# Mutating a nanobody against Stenotrophomonas phosphoglycerate kinase

The target was phosphoglycerate kinase from Stenotrophomonas, possibly a single domain of it.

Target sequence: MGLDMFAGKTRKDVVDNTAVPIMEWRKHPDLHGYMQALYASRSGCKDPMKFNKKPLFLSRQDLEDLRQAVLSGQLPKTEGHFFGESLPEEQHFDLIFIDGACRLIDQGWNVFYDSWW

Starting nanobody, numbered sequentially and not by an antibody scheme: QVQLQESGGGLVMTGGSLRLSCAVSGRTSNIHFMAWFRQAPGKEREFVSGMSLLRDRTYSADSVKDRFTISRDKTKNTVYLQMNSLKPEDTAVYYCAASLFYDDDRAELEGAYDYWGQGTQVTVSS

Structure prediction before any mutation:
């Protein structure tokens, strides 16, 4: 119940049952809001409800941009009835994700973010 | 944020058994992989056994895979290493390690782990 967030890796351009989970977050809405804004900018879709259960592939540049947002405290303050609240220690977890995801991309993997809410 | 504390080490005879425990505290919901490493005097730390908490899969070094079993108790936030048929070459300080990021290609590398315990001594006498 609530915001479930995860990331995975795949060799494919789509997410299917061969994708490998690499990280999870529970109730980190400010990260989710960042991902939703990124998805909206690419799809042109203004409705945040259409991001639910939609994988968002992340390029190496996307991850470097996210790193800068995390380090500068610029993740958007994001609220939702079931989303909870981001905590200060989430920055450490975000940086671990970014470092690992960049490494995977350098090795030829595709990395994606997905959520259930 | 995450703390790991090993216990269960000690002196045991060749052929004996020991069960190590790793108590996990702090922000445990974000841990996705746990492992045991060991370091014998004068040697580099080496992977022993690990467990994906995301996929419920276990991995062991070839030298121990038929003798050591990693497991966990979700209700106690505790990971175990059951060590059977112990040999003098198993003598080492055993460390529990945890990672927030699961990478199966790096599971045996100590650099893949974000948190470490202080270690517990296991001594196997002949």
């Amino acid at each position: 119940m609530g915001l479930d967030m995860f990331a995975g890796k795949t060799r494919k351009d789509v997410v299917d049952n061969t994708a490998v989970p690499i990280m999870e977050w529970r109730k980190h809405p400010d990260l989710h809001g960042y991902m939703q804004a990124l998805y909206a900018s690419r799809s042109g879709c203004k409705d945040p409800m259409k991001f639910n259960k939609k994988p968002l592939f992340l390029s190496r540049q996307d991850l470097e941009d996210l790193r800068q947002a995390v380090l500068s405290g610029q993740l958007p303050k994001t609220e939702g009835h079931f989303f909870g609240e981001s905590l200060p220690e989430e920055q450490h977890f975000d940086l671990i994700f970014i470092d690992g995801a960049c490494r995977l991309i350098d090795q030829g993997w595709n990395v994606f973010y997905d959520s259930w809410w | 944020q995450v703390q790991l504390q090993e216990s269960g080490g000690g002196l045991v005879m060749t052929g004996g058994s020991l069960r190590l425990s790793c108590a996990v505290s702090g922000r445990t919901s974000n841990i996705h992989f746990m492992a045991w490493f060991r370091q014998a005097p004068g040697k580099e730390r080496e992977f022993v056994s690990g467990m994906s908490l995301l996929r419920d899969r276990t991995y062991s070094a070839d030298s121990v895979k038929d003798r050591f079993t990693i497991s966990r108790d979700k209700t106690k936030n505790t990971v175990y290493l059951q060590m059977n048929s112990l040999k003098p070459e198993d003598t080492a300080v055993y460390y529990c390690a945890a990672s927030l990021f699961y990478d199966d290609d790096r599971a045996e590398l100590e650099g893949a782990y974000d948190y470490w315990g202080q270690g517990t001594q296991v001594t196997v006498s002949s």

All structures and outcomes here were predicted, not measured, and real binding may differ.

## Variant 1: F101T and D105S

Compared with the starting design, F101T and D105S in the binder produced far looser predicted binding. F101, in the CDR3 loop, had rested its ring against the target's I22, M23, F97, G100 and L104, while D105 had only grazed the target's Q107 and W109. The variant could not be placed on the target with confidence, so its contacts were unknown.

A small, polar threonine would cover that hydrophobic patch poorly, which made F101T the likelier cause, although the two mutations were not separated. The starting design remained the running best.

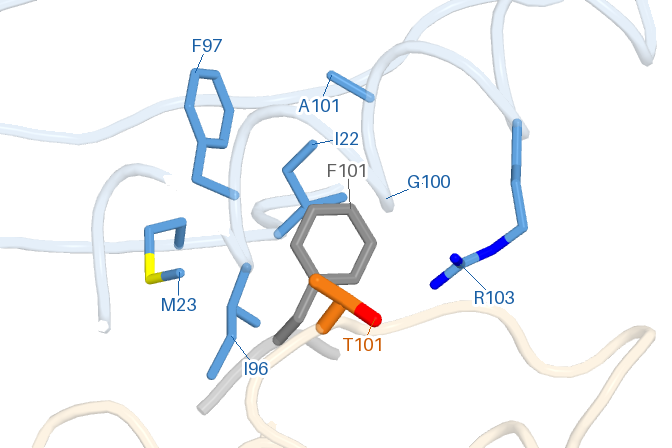
F101T beside target residues including I22, M23, F97 and G100, with the old side chain in gray, the new one in orange and the target's residues in blue. In every panel, a dashed line is a polar contact in that particular model; some don't hold up in repeat predictions, and the text doesn't count them.

## Variant 2: D104P and D114N

D104P and D114N, both in CDR3, probably left the binder holding the target about as tightly, according to the prediction. D104 had formed a salt bridge with the target's K9, which proline hardly reached. N114 lay against the target's I96, as the aspartate had.

The salt bridge from position 104 therefore seemed dispensable, perhaps because pairing charges gains little when water can solvate them instead. Neither mutation was kept.

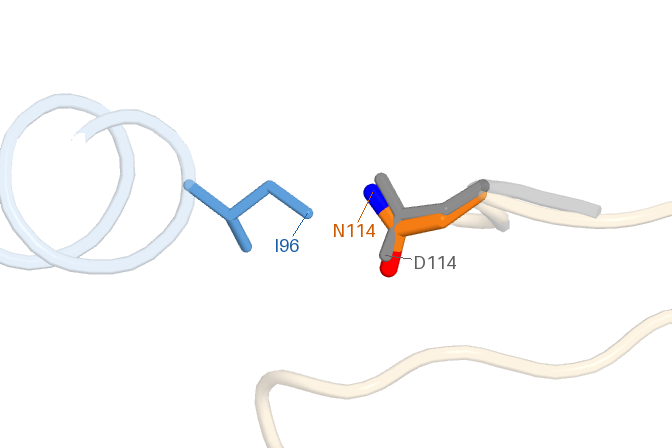
D114N beside the target's I96.

## Variant 3: R55I and F101L

For R55I with F101L, the model expected binding to hold. In CDR2, R55 had skimmed the target's V20 and P21, and isoleucine settled against P21. L101 retained the target's I22, M23, F97 and G100 but lost L104. Elsewhere, the binder's D103 gained a salt bridge with the target's K9.

This suggested that a sizeable nonpolar side chain could stand in for the aromatic ring at 101, though the new contacts may have offset a small loss. The running best was unchanged.

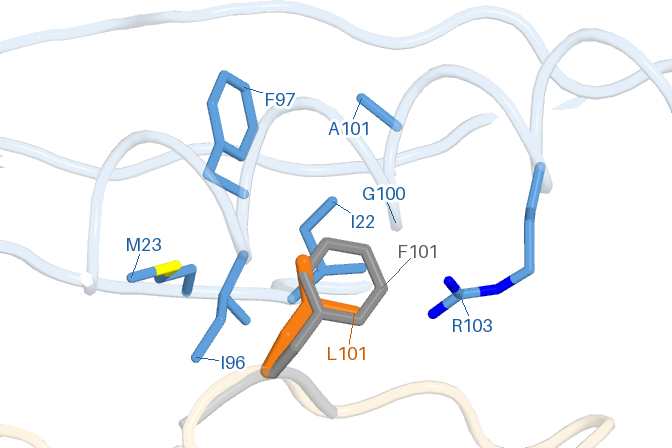
F101L among target residues including I22, M23, F97 and G100.

## Variant 4: L54K and R106L

L54K and R106L gave looser modelled binding than the running best. L54, in CDR2, had nestled against the target's P21, I22 and E24. R106, in CDR3, had leaned on the target's R103 despite their shared positive charge. No reliable arrangement of the new complex emerged.

Lysine might seem a good partner for E24, but it would also bring a charge to the nonpolar P21 and I22. Leucine at 106 would relieve repulsion but have less reach than arginine. Either mutation could have caused the loss, and both were dropped.

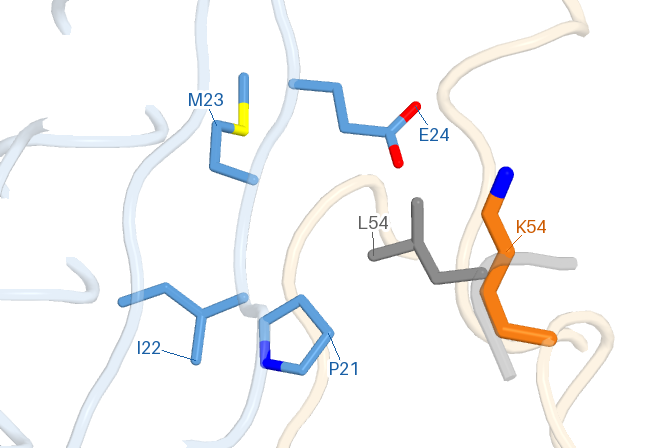
L54K beside the target's P21, I22, M23 and E24.

## Variant 5: R55L

R55L was predicted to leave the binder attached about as tightly as before. Arginine had made only glancing contact with the target's V20 and P21, and leucine made no consistent contact at all. A hydrophobic side chain helps mainly when it becomes buried, and this one apparently did not. It was not carried forward.

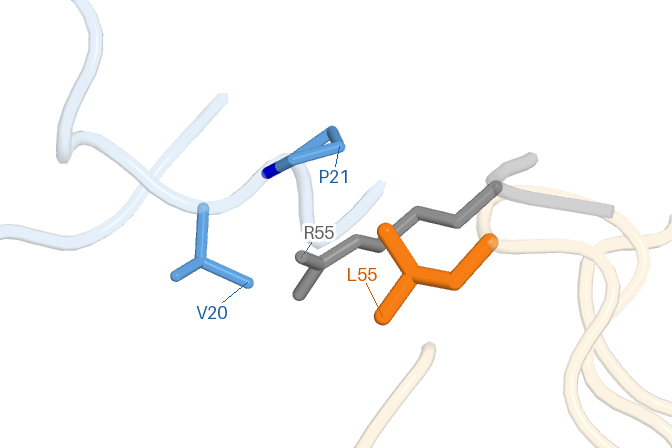
R55L near the target's V20 and P21.

## Variant 6: F101V

For F101V, the model expected binding to fall. Phenylalanine had spanned the target's hydrophobic patch from I22 and M23 on a strand to F97, G100 and L104 on a helix. With valine, the binder's placement became uncertain.

This single mutation showed that being nonpolar was not enough at 101. Valine is short and branches close to the backbone, so it probably could not reach as far as phenylalanine or leucine. F101 stayed.

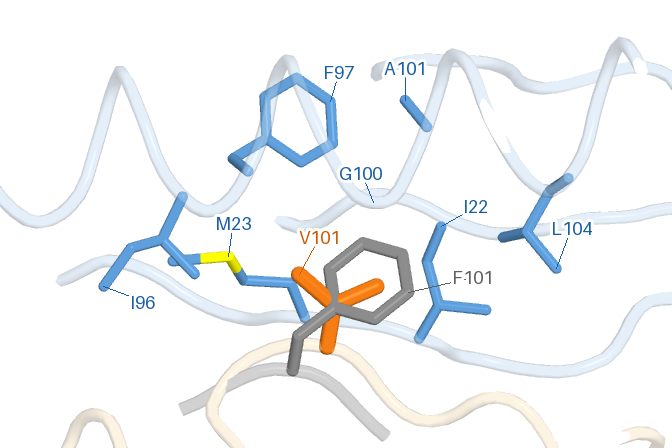
F101V among target residues including I22, M23, F97 and L104.

## Variant 7: F101S and D103I

Set against the running best, F101S and D103I produced much looser predicted binding. They removed both the ring that had covered the target's hydrophobic patch and the neighbouring CDR3 aspartate that had paired with the target's R103. The resulting complex was too uncertain to read contacts from.

Serine offers almost no nonpolar surface, and isoleucine cannot form a salt bridge, so both plausibly contributed. Neither was retained.

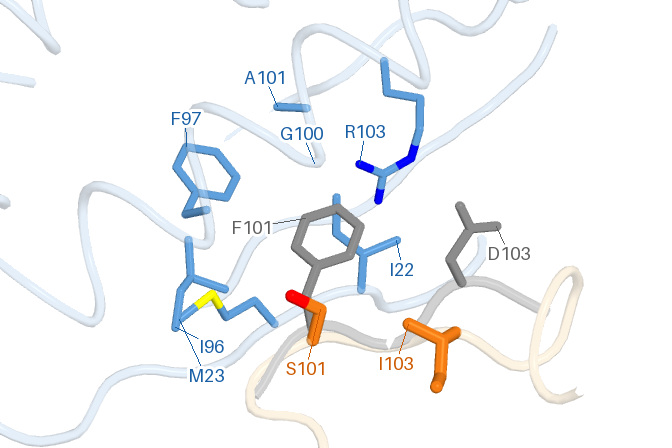
F101S and D103I, with the variant laid onto the earlier design's pose, near target residues including I22, M23, F97 and R103.

## Variant 8: D103W

On its own, D103W probably left the binder gripping the target less tightly, as modelled. Aspartate had supplied a negative charge beside the target's R103, and the tryptophan variant found no convincing position on the target.

Losing the salt bridge was one plausible cause, and crowding by the large indole ring was another. This mutation could not distinguish them, because it changed charge and size together. D103 was kept.

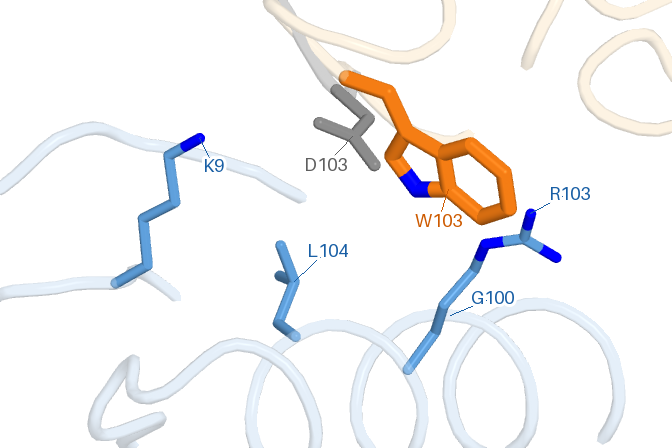
D103W near the target's K9, G100, R103 and L104.

## Variant 9: R106W

With R106W, binding was expected to weaken. The binder's R106 had lain alongside the target's R103, and no trustworthy contacts were available for tryptophan.

Neighbouring positive charges can look like a flaw, yet removing one did not help here or in the variant containing R106L. Arginines can stack their flat ends while staying partly hydrated, so the original contact may have been worth more than the repulsion cost. The mutation was discarded.

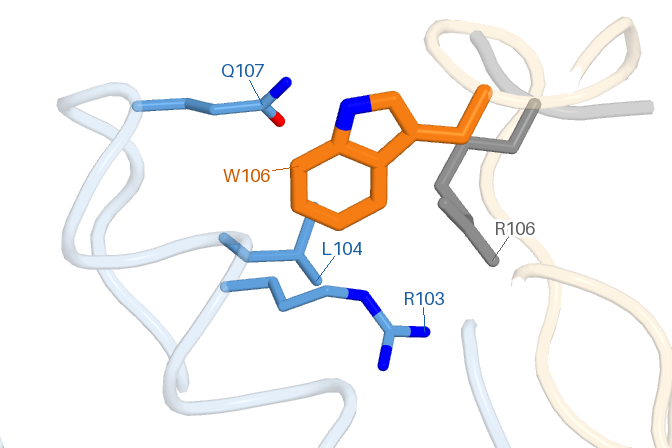
R106W near the target's R103, L104 and Q107.

## Variant 10: R55F and D104Y

R55F and D104Y together produced looser computed binding than the running best. R55 had brushed the target's V20 and P21, and D104 had paired with the target's K9. The model could not settle on how the variant sat.

Earlier variants had tolerated isoleucine or leucine at 55 and proline at 104, so losing either charge alone seemed an unlikely explanation. Aromatic bulk at one or both sites was a more plausible one. Both mutations were set aside.

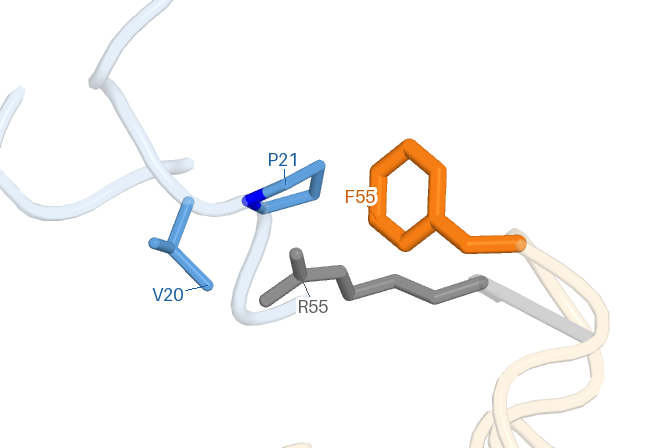
R55F near the target's V20 and P21.

## Variant 11: R106F and Y115T

R106F and Y115T were predicted to leave the binder less tightly bound. In CDR3, R106 had contacted the target's R103, while Y115 had only just reached the target's H92 and F93. The new contacts could not be assigned reliably.

Again a hydrophobic replacement at 106 accompanied a loss, although Y115T might also have disturbed the base of the loop. The starting design was still the running best.

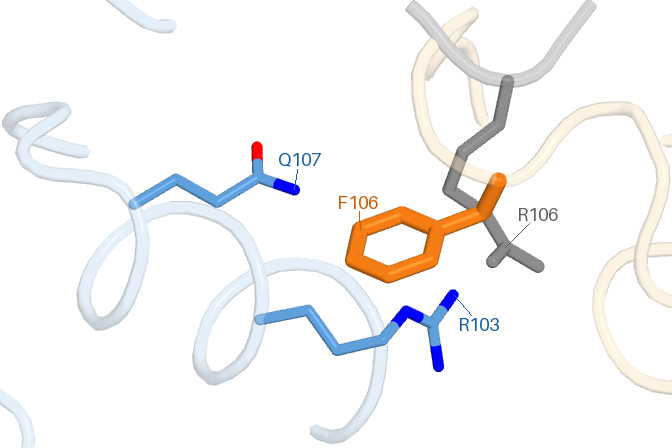
R106F near the target's R103 and Q107.

## Variant 12: H32A

For H32A, the model expected binding to rise sharply. H32, in CDR1, had pressed against the target's M23 and E24 and formed a hydrogen bond to the E24 backbone. Alanine gave these up and only grazed the target's I22.

The contacts alone did not explain the gain. One possibility was that the rigid histidine ring fitted awkwardly against the target's strand, and removing it let the surrounding interface settle. H32A was carried forward in the new running best.

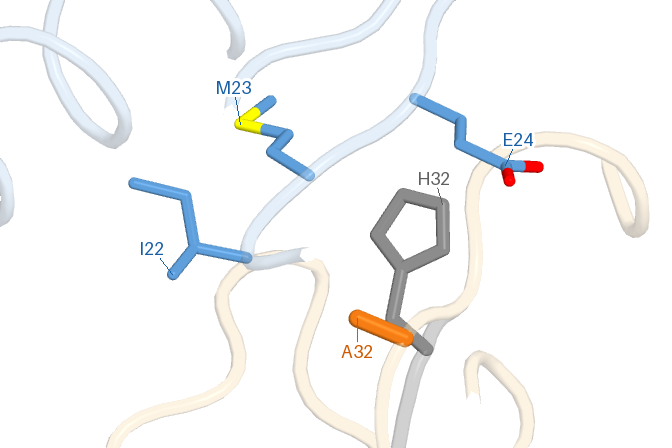
H32A beside the target's I22, M23 and E24.

## Variant 13: R55N and D105E

Added to the running best, R55N and D105E produced tighter predicted binding. With A32 present, R55 had rested on the target's V20, whereas asparagine sat against P21. E105 remained in marginal contact with the target's Q107, like the aspartate before it.

A compact, neutral side chain may have suited this stretch of strand. However, isoleucine at 55 had also reached P21 in a variant that brought no gain, and D105E could not be excluded as the cause. Both mutations joined the running best.

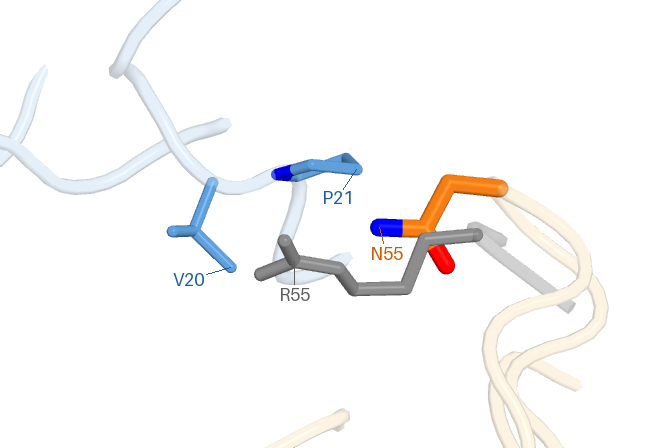
R55N near the target's V20 and P21.

## Variant 14: A32Q and A107V

By the model's estimate, A32Q and A107V probably left the binder holding the target more tightly. Where alanine had scarcely met the target's I22, glutamine lay against M23 and restored the hydrogen bond to the E24 backbone. The binder's position 107, in CDR3, had no stable target contact before or after. Meanwhile, the binder's Y102 traded contact with the target's V20 for P21.

Flexible glutamine may have supplied histidine's hydrogen bond without the awkward ring, though valine could have helped indirectly by shaping CDR3. Both were adopted into the running best.

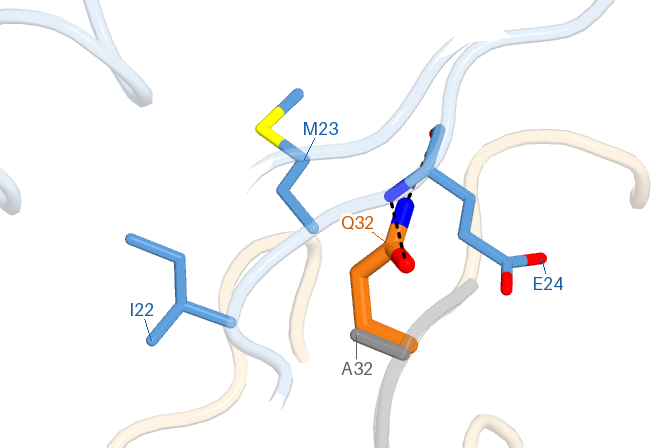
A32Q beside the target's I22, M23 and E24.

## Variant 15: N30G and D114N

For N30G with D114N, binding was expected to stay about level. N30, in CDR1, had touched the target's F93, and glycine kept no lasting contact. Position 114 stayed at the fringe of the target's I96. The binder's R27 also lost its salt bridge with the target's E89.

These CDR1 contacts with the target's helix therefore appeared to contribute little. The running best did not change.

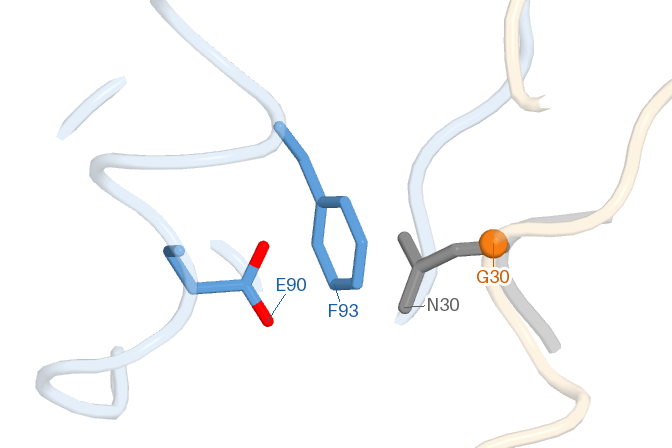
N30G near the target's E90 and F93.

## Variant 16: L54G and D114F

Relative to the running best, L54G and D114F produced far looser modelled binding. L54 had covered the target's P21, I22, M23 and E24, while glycine barely reached P21. F114 made fuller contact with the target's I96 than aspartate had.

The effects spread across the interface. The binder's Q32 lost its hydrogen bond to E24, and its N30 and L100 lost the target's F93 and I96, respectively. New contacts from the binder's Q32, F101 and Y102 to the target's I22, M23 and V20, respectively, did not compensate. Stripping away leucine's nonpolar surface was a likely cause, but F114 might also have displaced L100. Neither mutation was kept.

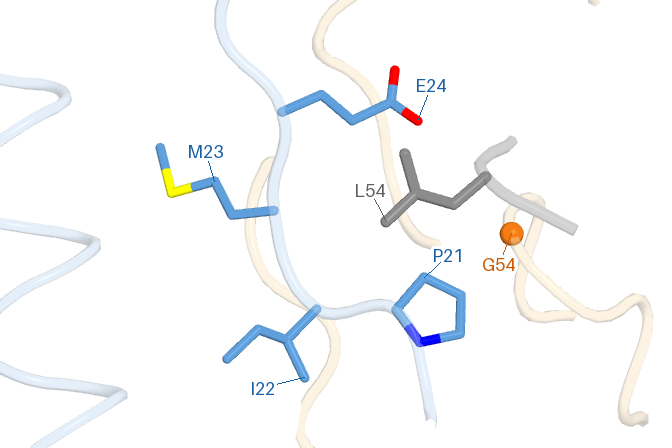
L54G beside the target's P21, I22, M23 and E24.

## Variant 17: N30G

N30G alone was predicted to leave the binder about as tightly bound. Asparagine's contact with the target's F93 dwindled to a light touch with glycine. As in variant 15, the side chain at 30 seemed to add little, and the running best stood.

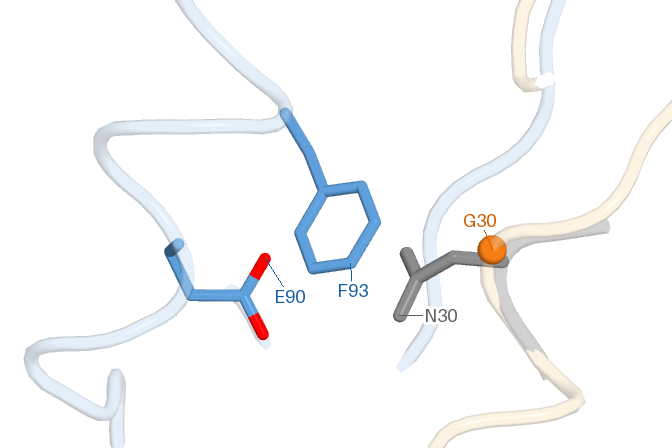
N30G near the target's E90 and F93.

## The overall best design

The best design came from variant 14 and carried H32Q, R55N, D105E and A107V relative to the start. Its predicted binding was far better than the starting nanobody's, and its interface was modelled with confidence.

Final sequence: QVQLQESGGGLVMTGGSLRLSCAVSGRTSNIQFMAWFRQAPGKEREFVSGMSLLNDRTYSADSVKDRFTISRDKTKNTVYLQMNSLKPEDTAVYYCAASLFYDDERVELEGAYDYWGQGTQVTVSS

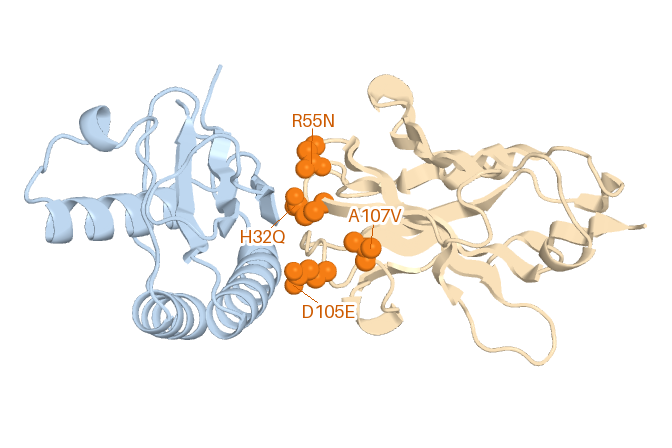
The whole final complex, with the target in pale blue, the binder in pale orange and the side chains that differ from the start as orange spheres.

## What this target wants from a binder

The predictions favored nonpolar coverage of the target's P21 to E24 strand and the adjacent helix. Binder position 101 needed a hydrophobic side chain with reach: phenylalanine or leucine served, while variants with valine, threonine or serine fell behind. Leucine at 54 also appeared important, though it was only changed alongside other mutations. The binder's L100 lay against the target's F93 and I96, and its Y102 formed a backbone hydrogen bond with the target's I22, but neither was tested by mutation.

The clearest gain came from replacing histidine at binder position 32. Alanine was strongly preferred, and glutamine, which reached the target's E24 backbone, did better still in combination with V107. The binder's N55 and E105 were likewise favored as a pair.

Around the target's R103, the predictions favored keeping the binder's D103 and R106, whereas binder positions 30, 104 and 114 tolerated some substitutions. They argued against short side chains at 101 and bulky hydrophobic ones at 103 or 106. Less certainly, they also argued against glycine or lysine at 54, and against aromatic rings at 55 and 104 together.